Designing a minibinder against a quinone oxidoreductase family protein

The target is a quinone oxidoreductase family protein from Actinomycetes, possibly a single domain of it.

Target sequence: MKAVRFHETGGPEVLQYEDVEVPTPGPGQVRVRVAASAFNAADDGMRAGFLPIPVVLPHVPGYDVSGTVDALGEGVEDLAVGDAVIAFLPMERDGGAAEHVIAPADALVAAPTT

Starting binder sequence: SSEAEERARRVHEAAREFLKRKGLNPDDLPKYIVLFGIDKNGNPRPLSTSLEEGAEALKEYLR

Structure prediction before any mutation:
Amino acid sequence: MKAVRFHETGGPEVLQYEDVEVPTPGPGQVRVRVAASAFNAADDGMRAGFLPIPVVLPHVPGYDVSGTVDALGEGVEDLAVGDAVIAFLPMERDGGAAEHVIAPADALVAAPTT
Amino acid sequence: SSEAEERARRVHEAAREFLKRKGLNPDDLPKYIVLFGIDKNGNPRPLSTSLEEGAEALKEYLR
């Protein structure tokens, strides 16, 4: 899959558009096919190295996500493939500046239909 | 948290509105990847409708 990630902190040029392995959801997780994500001030601070938040490099930014569920991990209930969802992702995990993202099932809510 | 949910909802709604303003059907949102930059006032600024274009636009936006 395609993703935007950085391998080191620095200026905006550290952001790379690259091919990465499509992630597989673990127990209690889902994979979301991303339709929208936001790059916020915390994402920018992590990329620049201004925040003391420990992030594992390389890192995919974007913690606000809208998309559709495209895979379910073990034990996930009350969600189905094709569900329109929104999520706010944990900052220490890879985010939504990618074609797919892993989310905890309990971080998802139904996307607005109206 | 409800604040976290509200932020993700705003991104979703802003993405649909951006497609509409480009003359595209907002119901086609799943066919695109819309990236946003957040401006100095905390407002989402749409950068593109594809991940590749969004990556380049994001670098430019952050300069």

Every structure and outcome here comes from computer prediction, and none is measured in the laboratory.

1. What does H12Y do in the binder's first helix? Result: The mutant ranks lower than the starting design. Like histidine, tyrosine packs against target S66, I86, A111 and P112 and hydrogen-bonds to the P112 backbone. It loses the hydrogen bond to S66, however, which suggests that filling this site is not enough without a well-placed polar atom.

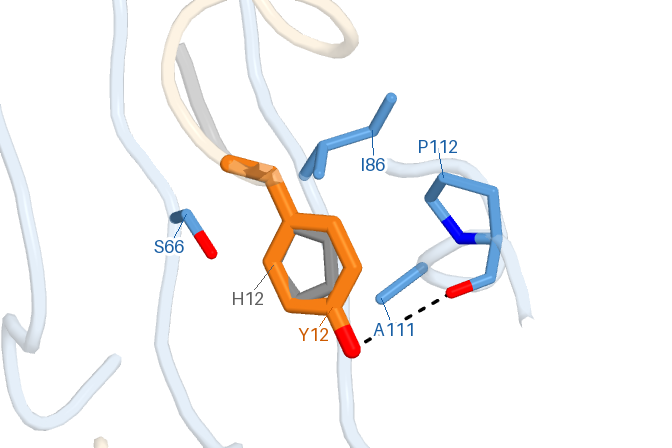
H12Y beside target S66, I86, A111 and P112, with the old side chain in gray, the new one in orange and the target's residues in blue. These views use one predicted model apiece and draw its polar contacts as dashes; the text counts only contacts that most of the models share.

2. How does R63T fare at the binder's C-terminus? Result: Predicted binding is reduced. Threonine rests on target P12, which arginine only grazes, but neighboring binder L62 loses its own contact with that proline. The new contact may merely displace a more useful one.

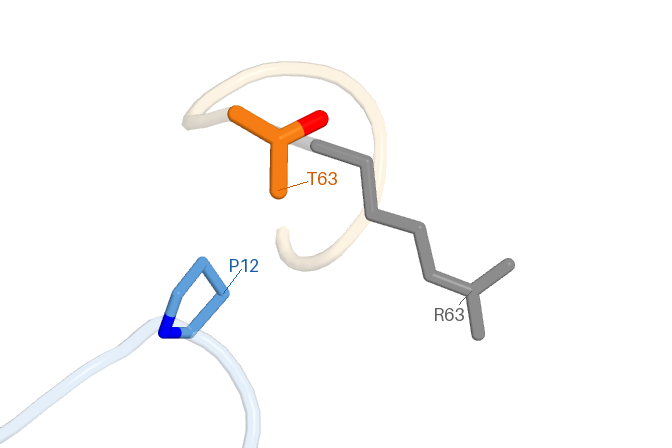
R63T with target P12.

3. What follows from Y32D, in the loop before the binder's strand? Result: The modelled interface deteriorates. Tyrosine only brushes target V34 and A35, and aspartate only A35, so direct contacts explain little. Packing also shifts along the first helix, hinting that the ring helps hold the binder's shape.

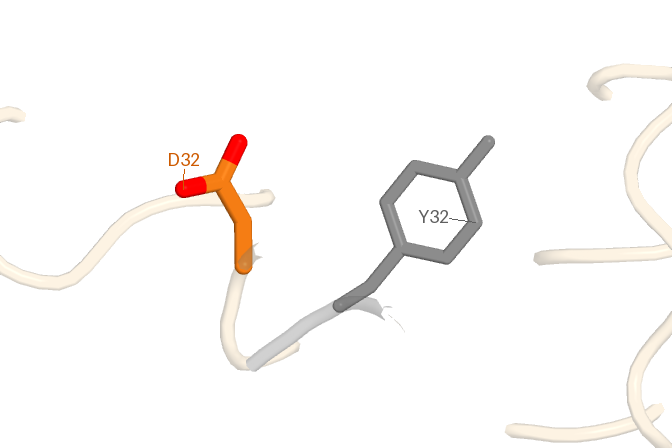
Y32D, with no target residue near enough to draw.

4. What happens with L58N, in the binder's second helix? Result: This mutant scores far below the running best, still the starting design. Leucine lies against target L15 and F39, whereas with asparagine the complex has no reliable predicted arrangement. A polar amide is probably a poor partner for these two hydrophobic side chains.

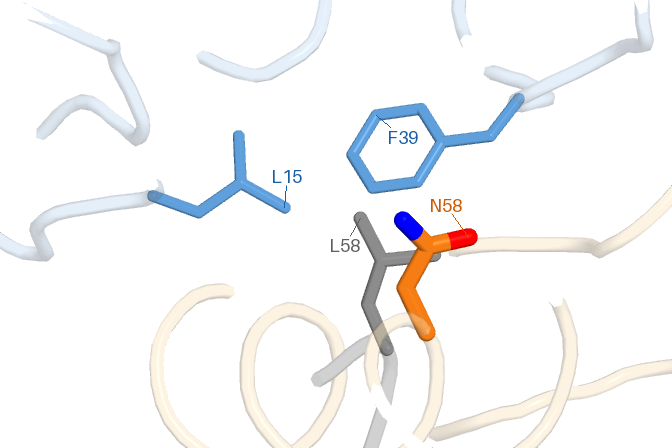
L58N with target L15 and F39.

5. And L51G, earlier in the same helix? Result: It is predicted to bind much worse. Leucine reaches target K2, V4, Y17, A97 and A98, and without it the binder cannot be placed with confidence. Glycine offers no side chain to pack and tends to loosen helices, so both effects may contribute.

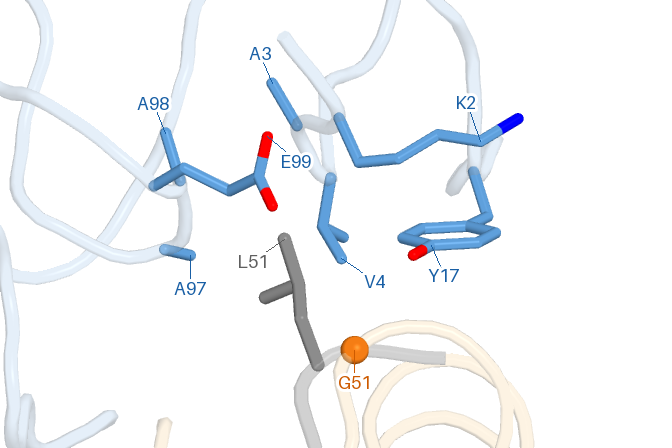
L51G among target K2, V4, Y17, A97 and A98.

6. What is the effect of E5M, near the start of the first helix? Result: Predicted binding is essentially unchanged. Methionine keeps glutamate's contact with target V109 and adds I86, while binder R7 and V11 lose packing on target F88 and D64, respectively. The position seems not to need its charge, and the running best stays.

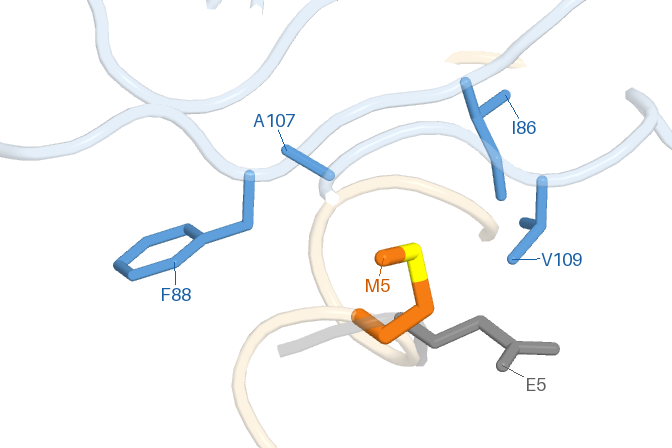
E5M near target I86, F88 and V109.

7. Where does K59Q, late in the second helix, leave the design? Result: It ranks lower. Glutamine preserves lysine's packing on target L15 and the hydrogen bond to that residue's backbone, and it also reaches P12. These contacts do not explain the decline, though the missing positive charge could matter, as could binder A55 slipping off target Y17.

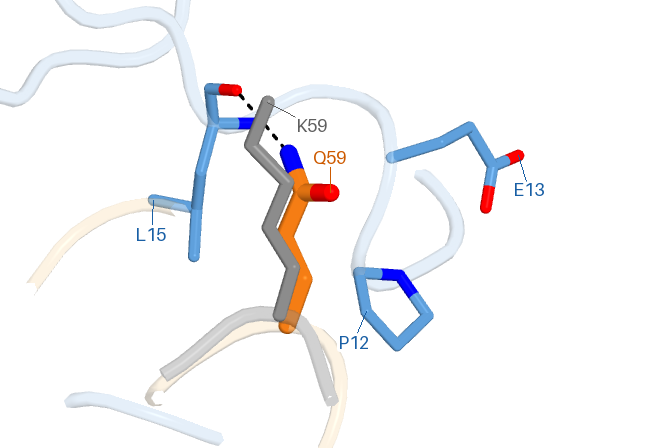
K59Q with target P12, E13 and L15.

8. What comes of S50D, just ahead of the second helix? Result: The modelled interface improves, and this mutant becomes the running best. Neither serine nor aspartate touches the target consistently, so the benefit is presumably indirect. Aspartate often stabilizes the beginning of a helix, and along this one binder A55 now meets target V4 and binder K59 meets target P12.

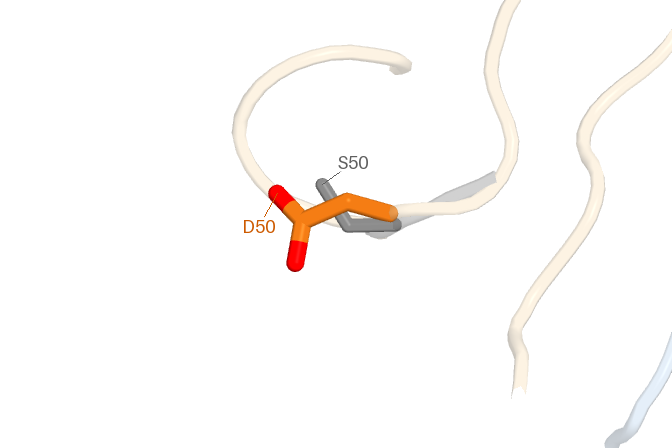
S50D, with no target residue within drawing range.

9. How does V34L play out in the binder's strand? Result: It scores level with the running best and is not kept. Both residues form backbone hydrogen bonds with target A35 and S37, and leucine adds packing on target A36. Strand pairing uses main-chain atoms, which may be why a similar side chain makes little difference.

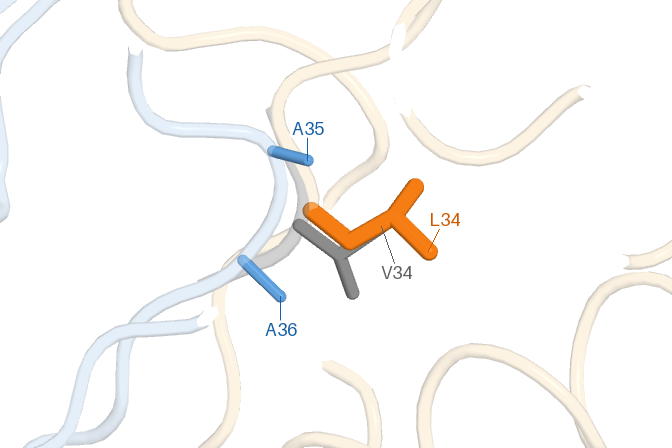
V34L beside target A35 and A36.

10. What about L29Y, in the loop after the first helix? Result: Predicted binding is sharply reduced. Leucine sits against target A35, but tyrosine finds no lasting contact, and binder P30 loses a backbone hydrogen bond to target R33. The larger ring probably fits poorly and disturbs the loop.

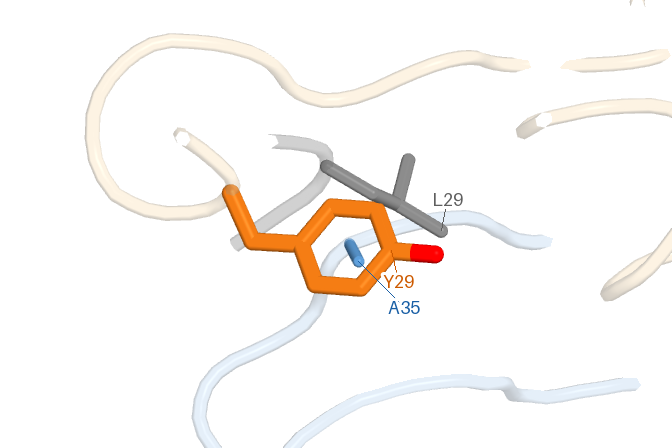
L29Y near target A35, with the old binder laid onto the new pose.

11. What do three aromatic substitutions, A4Y/I33W/L58W, do together? Result: The mutant scores below the running best. Binder Y4 packs on target F88 as alanine does. Binder W33 keeps target V34, trades E99 for A97 and hydrogen-bonds to the A98 backbone. Binder W58 adds target D43 and P61 to L15 and F39, while binder L62 loses F39. Broader contact is not necessarily better contact, but no single substitution can be blamed.

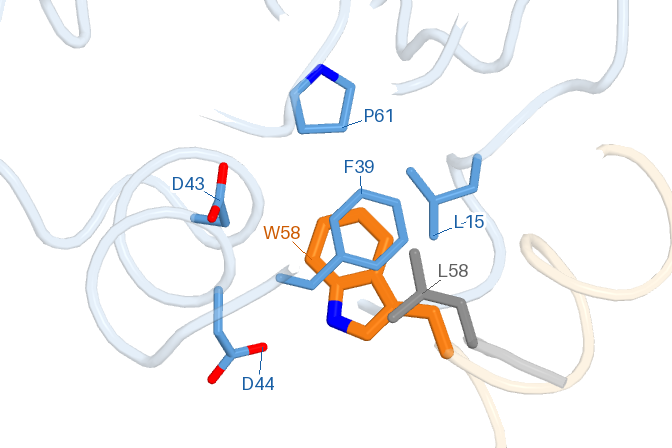
L58W with target L15, F39, D43 and P61.

12. How does the first helix respond to V11R? Result: The design ranks far lower. Valine nestles against target A36 and S37, whereas arginine moves to A38 and forms a salt bridge with D64. Binder R7 loses its own bridge to D64, and binder H12 comes away from target I86 and P112. The long side chain appears to take over an acid that already has a partner and to unsettle the helix.

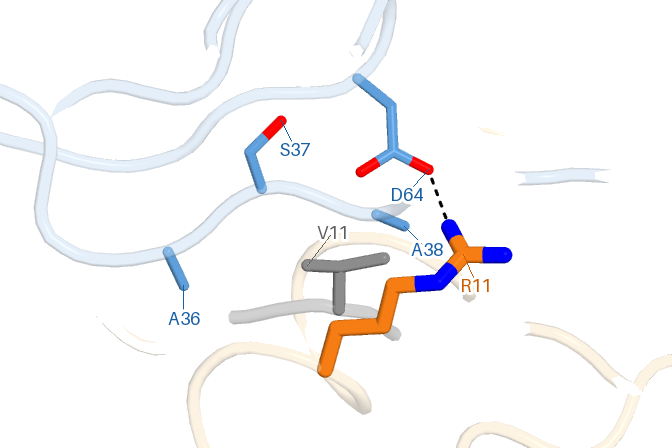
V11R among target A36, S37, A38 and D64.

13. What does adding a hydroxyl to the strand, through F36Y, do? Result: The modelled interface deteriorates markedly. Both rings pack on target A38, and the backbone hydrogen bonds to target S37 and F39 persist, so these contacts leave the drop unexplained. One possibility is that the hydroxyl lacks room or a hydrogen-bonding partner.

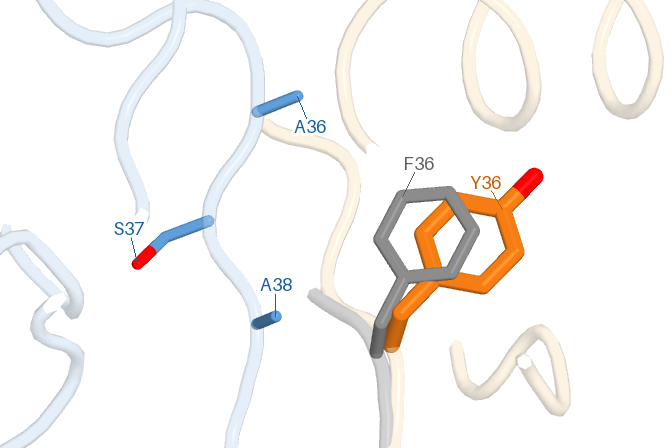
F36Y beside target A36, S37 and A38.

14. How does A4K/E5R/I38A, spanning the first helix and the strand, compare? Result: It ranks about the same and is not carried forward. Binder K4 still lies on target F88, while binder R5 only skims target I86 and V109. At position 38, alanine gives up isoleucine's packing on target A38 and N40 and its backbone pairing with F39. These positions look tolerant, although new contacts made by binder A8 and V11 could be masking a cost.

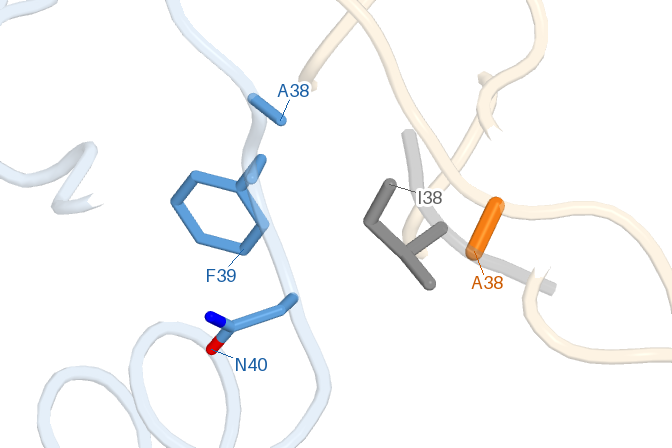
I38A with target A38, F39 and N40.

15. What does I33D do, immediately before the strand? Result: It is predicted to bind better and becomes the running best, retaining S50D. Aspartate keeps the contact with target V34 but drops the one with E99. Meanwhile binder V34 gains target A36, and binder L51 regains target A97. No new salt bridge explains the gain; perhaps a small polar residue lets the neighboring strand settle.

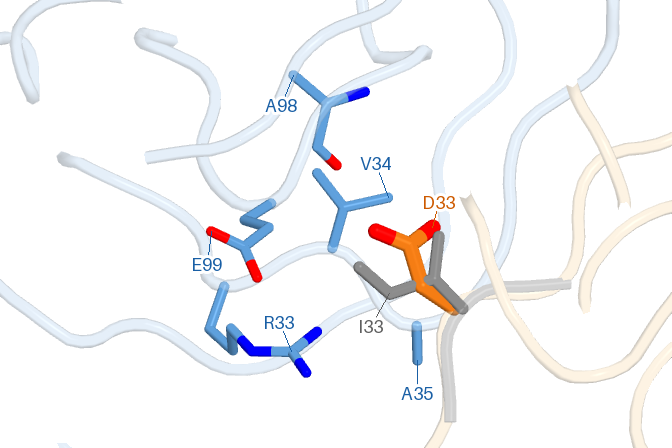
I33D near target R33, V34, A35 and E99.

16. What is the outcome of R9K/L35Q/E52D, touching both helices and the strand? Result: The mutant scores far below the running best. Binder K9 adds target I86 to P112, and binder D52 stays on target Y17. Binder Q35 hydrogen-bonds to target S37, which leucine hardly reaches. Nothing in these contacts accounts for the fall. Leucine may support the binder's own core, but the three substitutions are not tested separately.

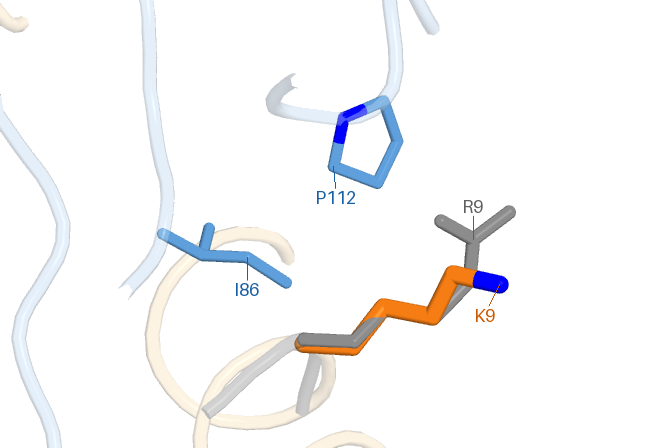
R9K with target I86 and P112.

17. How does P30D/F36L/A55F, spread over loop, strand and second helix, turn out? Result: Predicted binding is improved, and all three substitutions are kept. Binder D30 makes a backbone hydrogen bond to target R33, where proline is only in glancing contact. Binder L36 preserves the pairing with target S37 and F39 but sheds phenylalanine's side-chain packing. Binder F55 covers target V4, L15, Q16 and Y17, where alanine reaches only Y17. Covering that largely hydrophobic patch is a plausible advantage, though the credit belongs to the set.

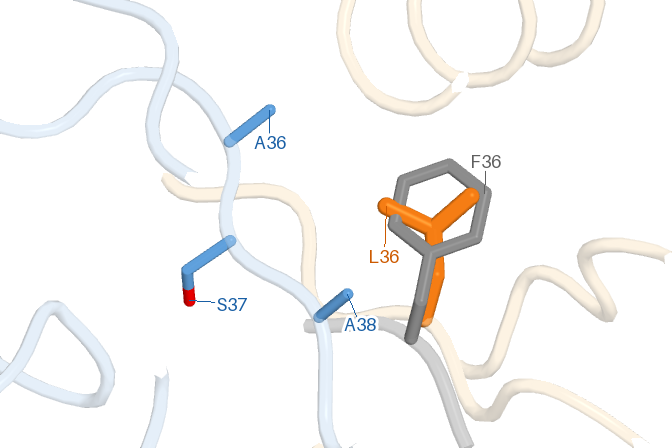
F36L beside target A36, S37 and A38.

The best design overall carries P30D/I33D/F36L/S50D/A55F. It ranks far above the starting design, and its interface is predicted with confidence.

Final binder sequence: SSEAEERARRVHEAAREFLKRKGLNPDDLDKYDVLLGIDKNGNPRPLSTDLEEGFEALKEYLR

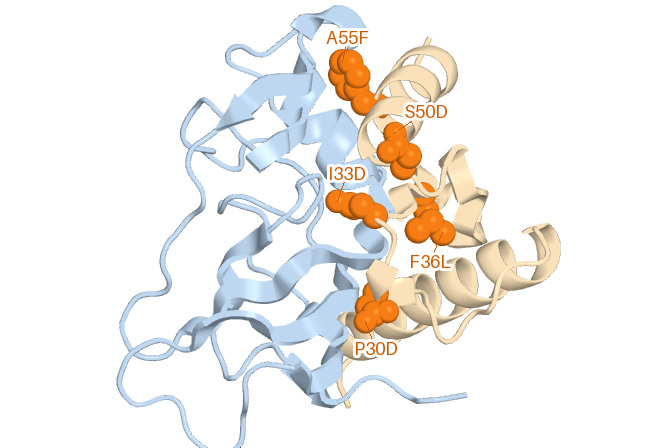
The whole final complex, with the target in pale blue, the binder in pale orange and the side chains that differ from the start as orange spheres.

What does this target want from a binder? The predictions favor a strand whose backbone, at binder positions 34, 36 and 38, pairs with target A35, S37 and F39, supported by a helix on either side. Position 36 accepts phenylalanine or, in the best combination, leucine.

On the second helix, they favor hydrophobic side chains: binder L51 and F55 around target Y17, L58 on target L15 and F39, and L62 on target P12 and F39. Lysine is preferred to glutamine at 59. On the first helix, they favor binder R7 paired with target D64, a compact V11, and H12 hydrogen-bonded to target S66, while positions 4 and 5 appear more forgiving. In the loops, they favor leucine at 29 and aspartate at 33 and 50.

The predictions argue most strongly against glycine at 51, asparagine at 58, arginine at 11 and tyrosine at 29 or 36, and also against tyrosine at 12, aspartate at 32 and threonine at 63. A new contact is no gain in itself, especially when a neighboring residue loses one.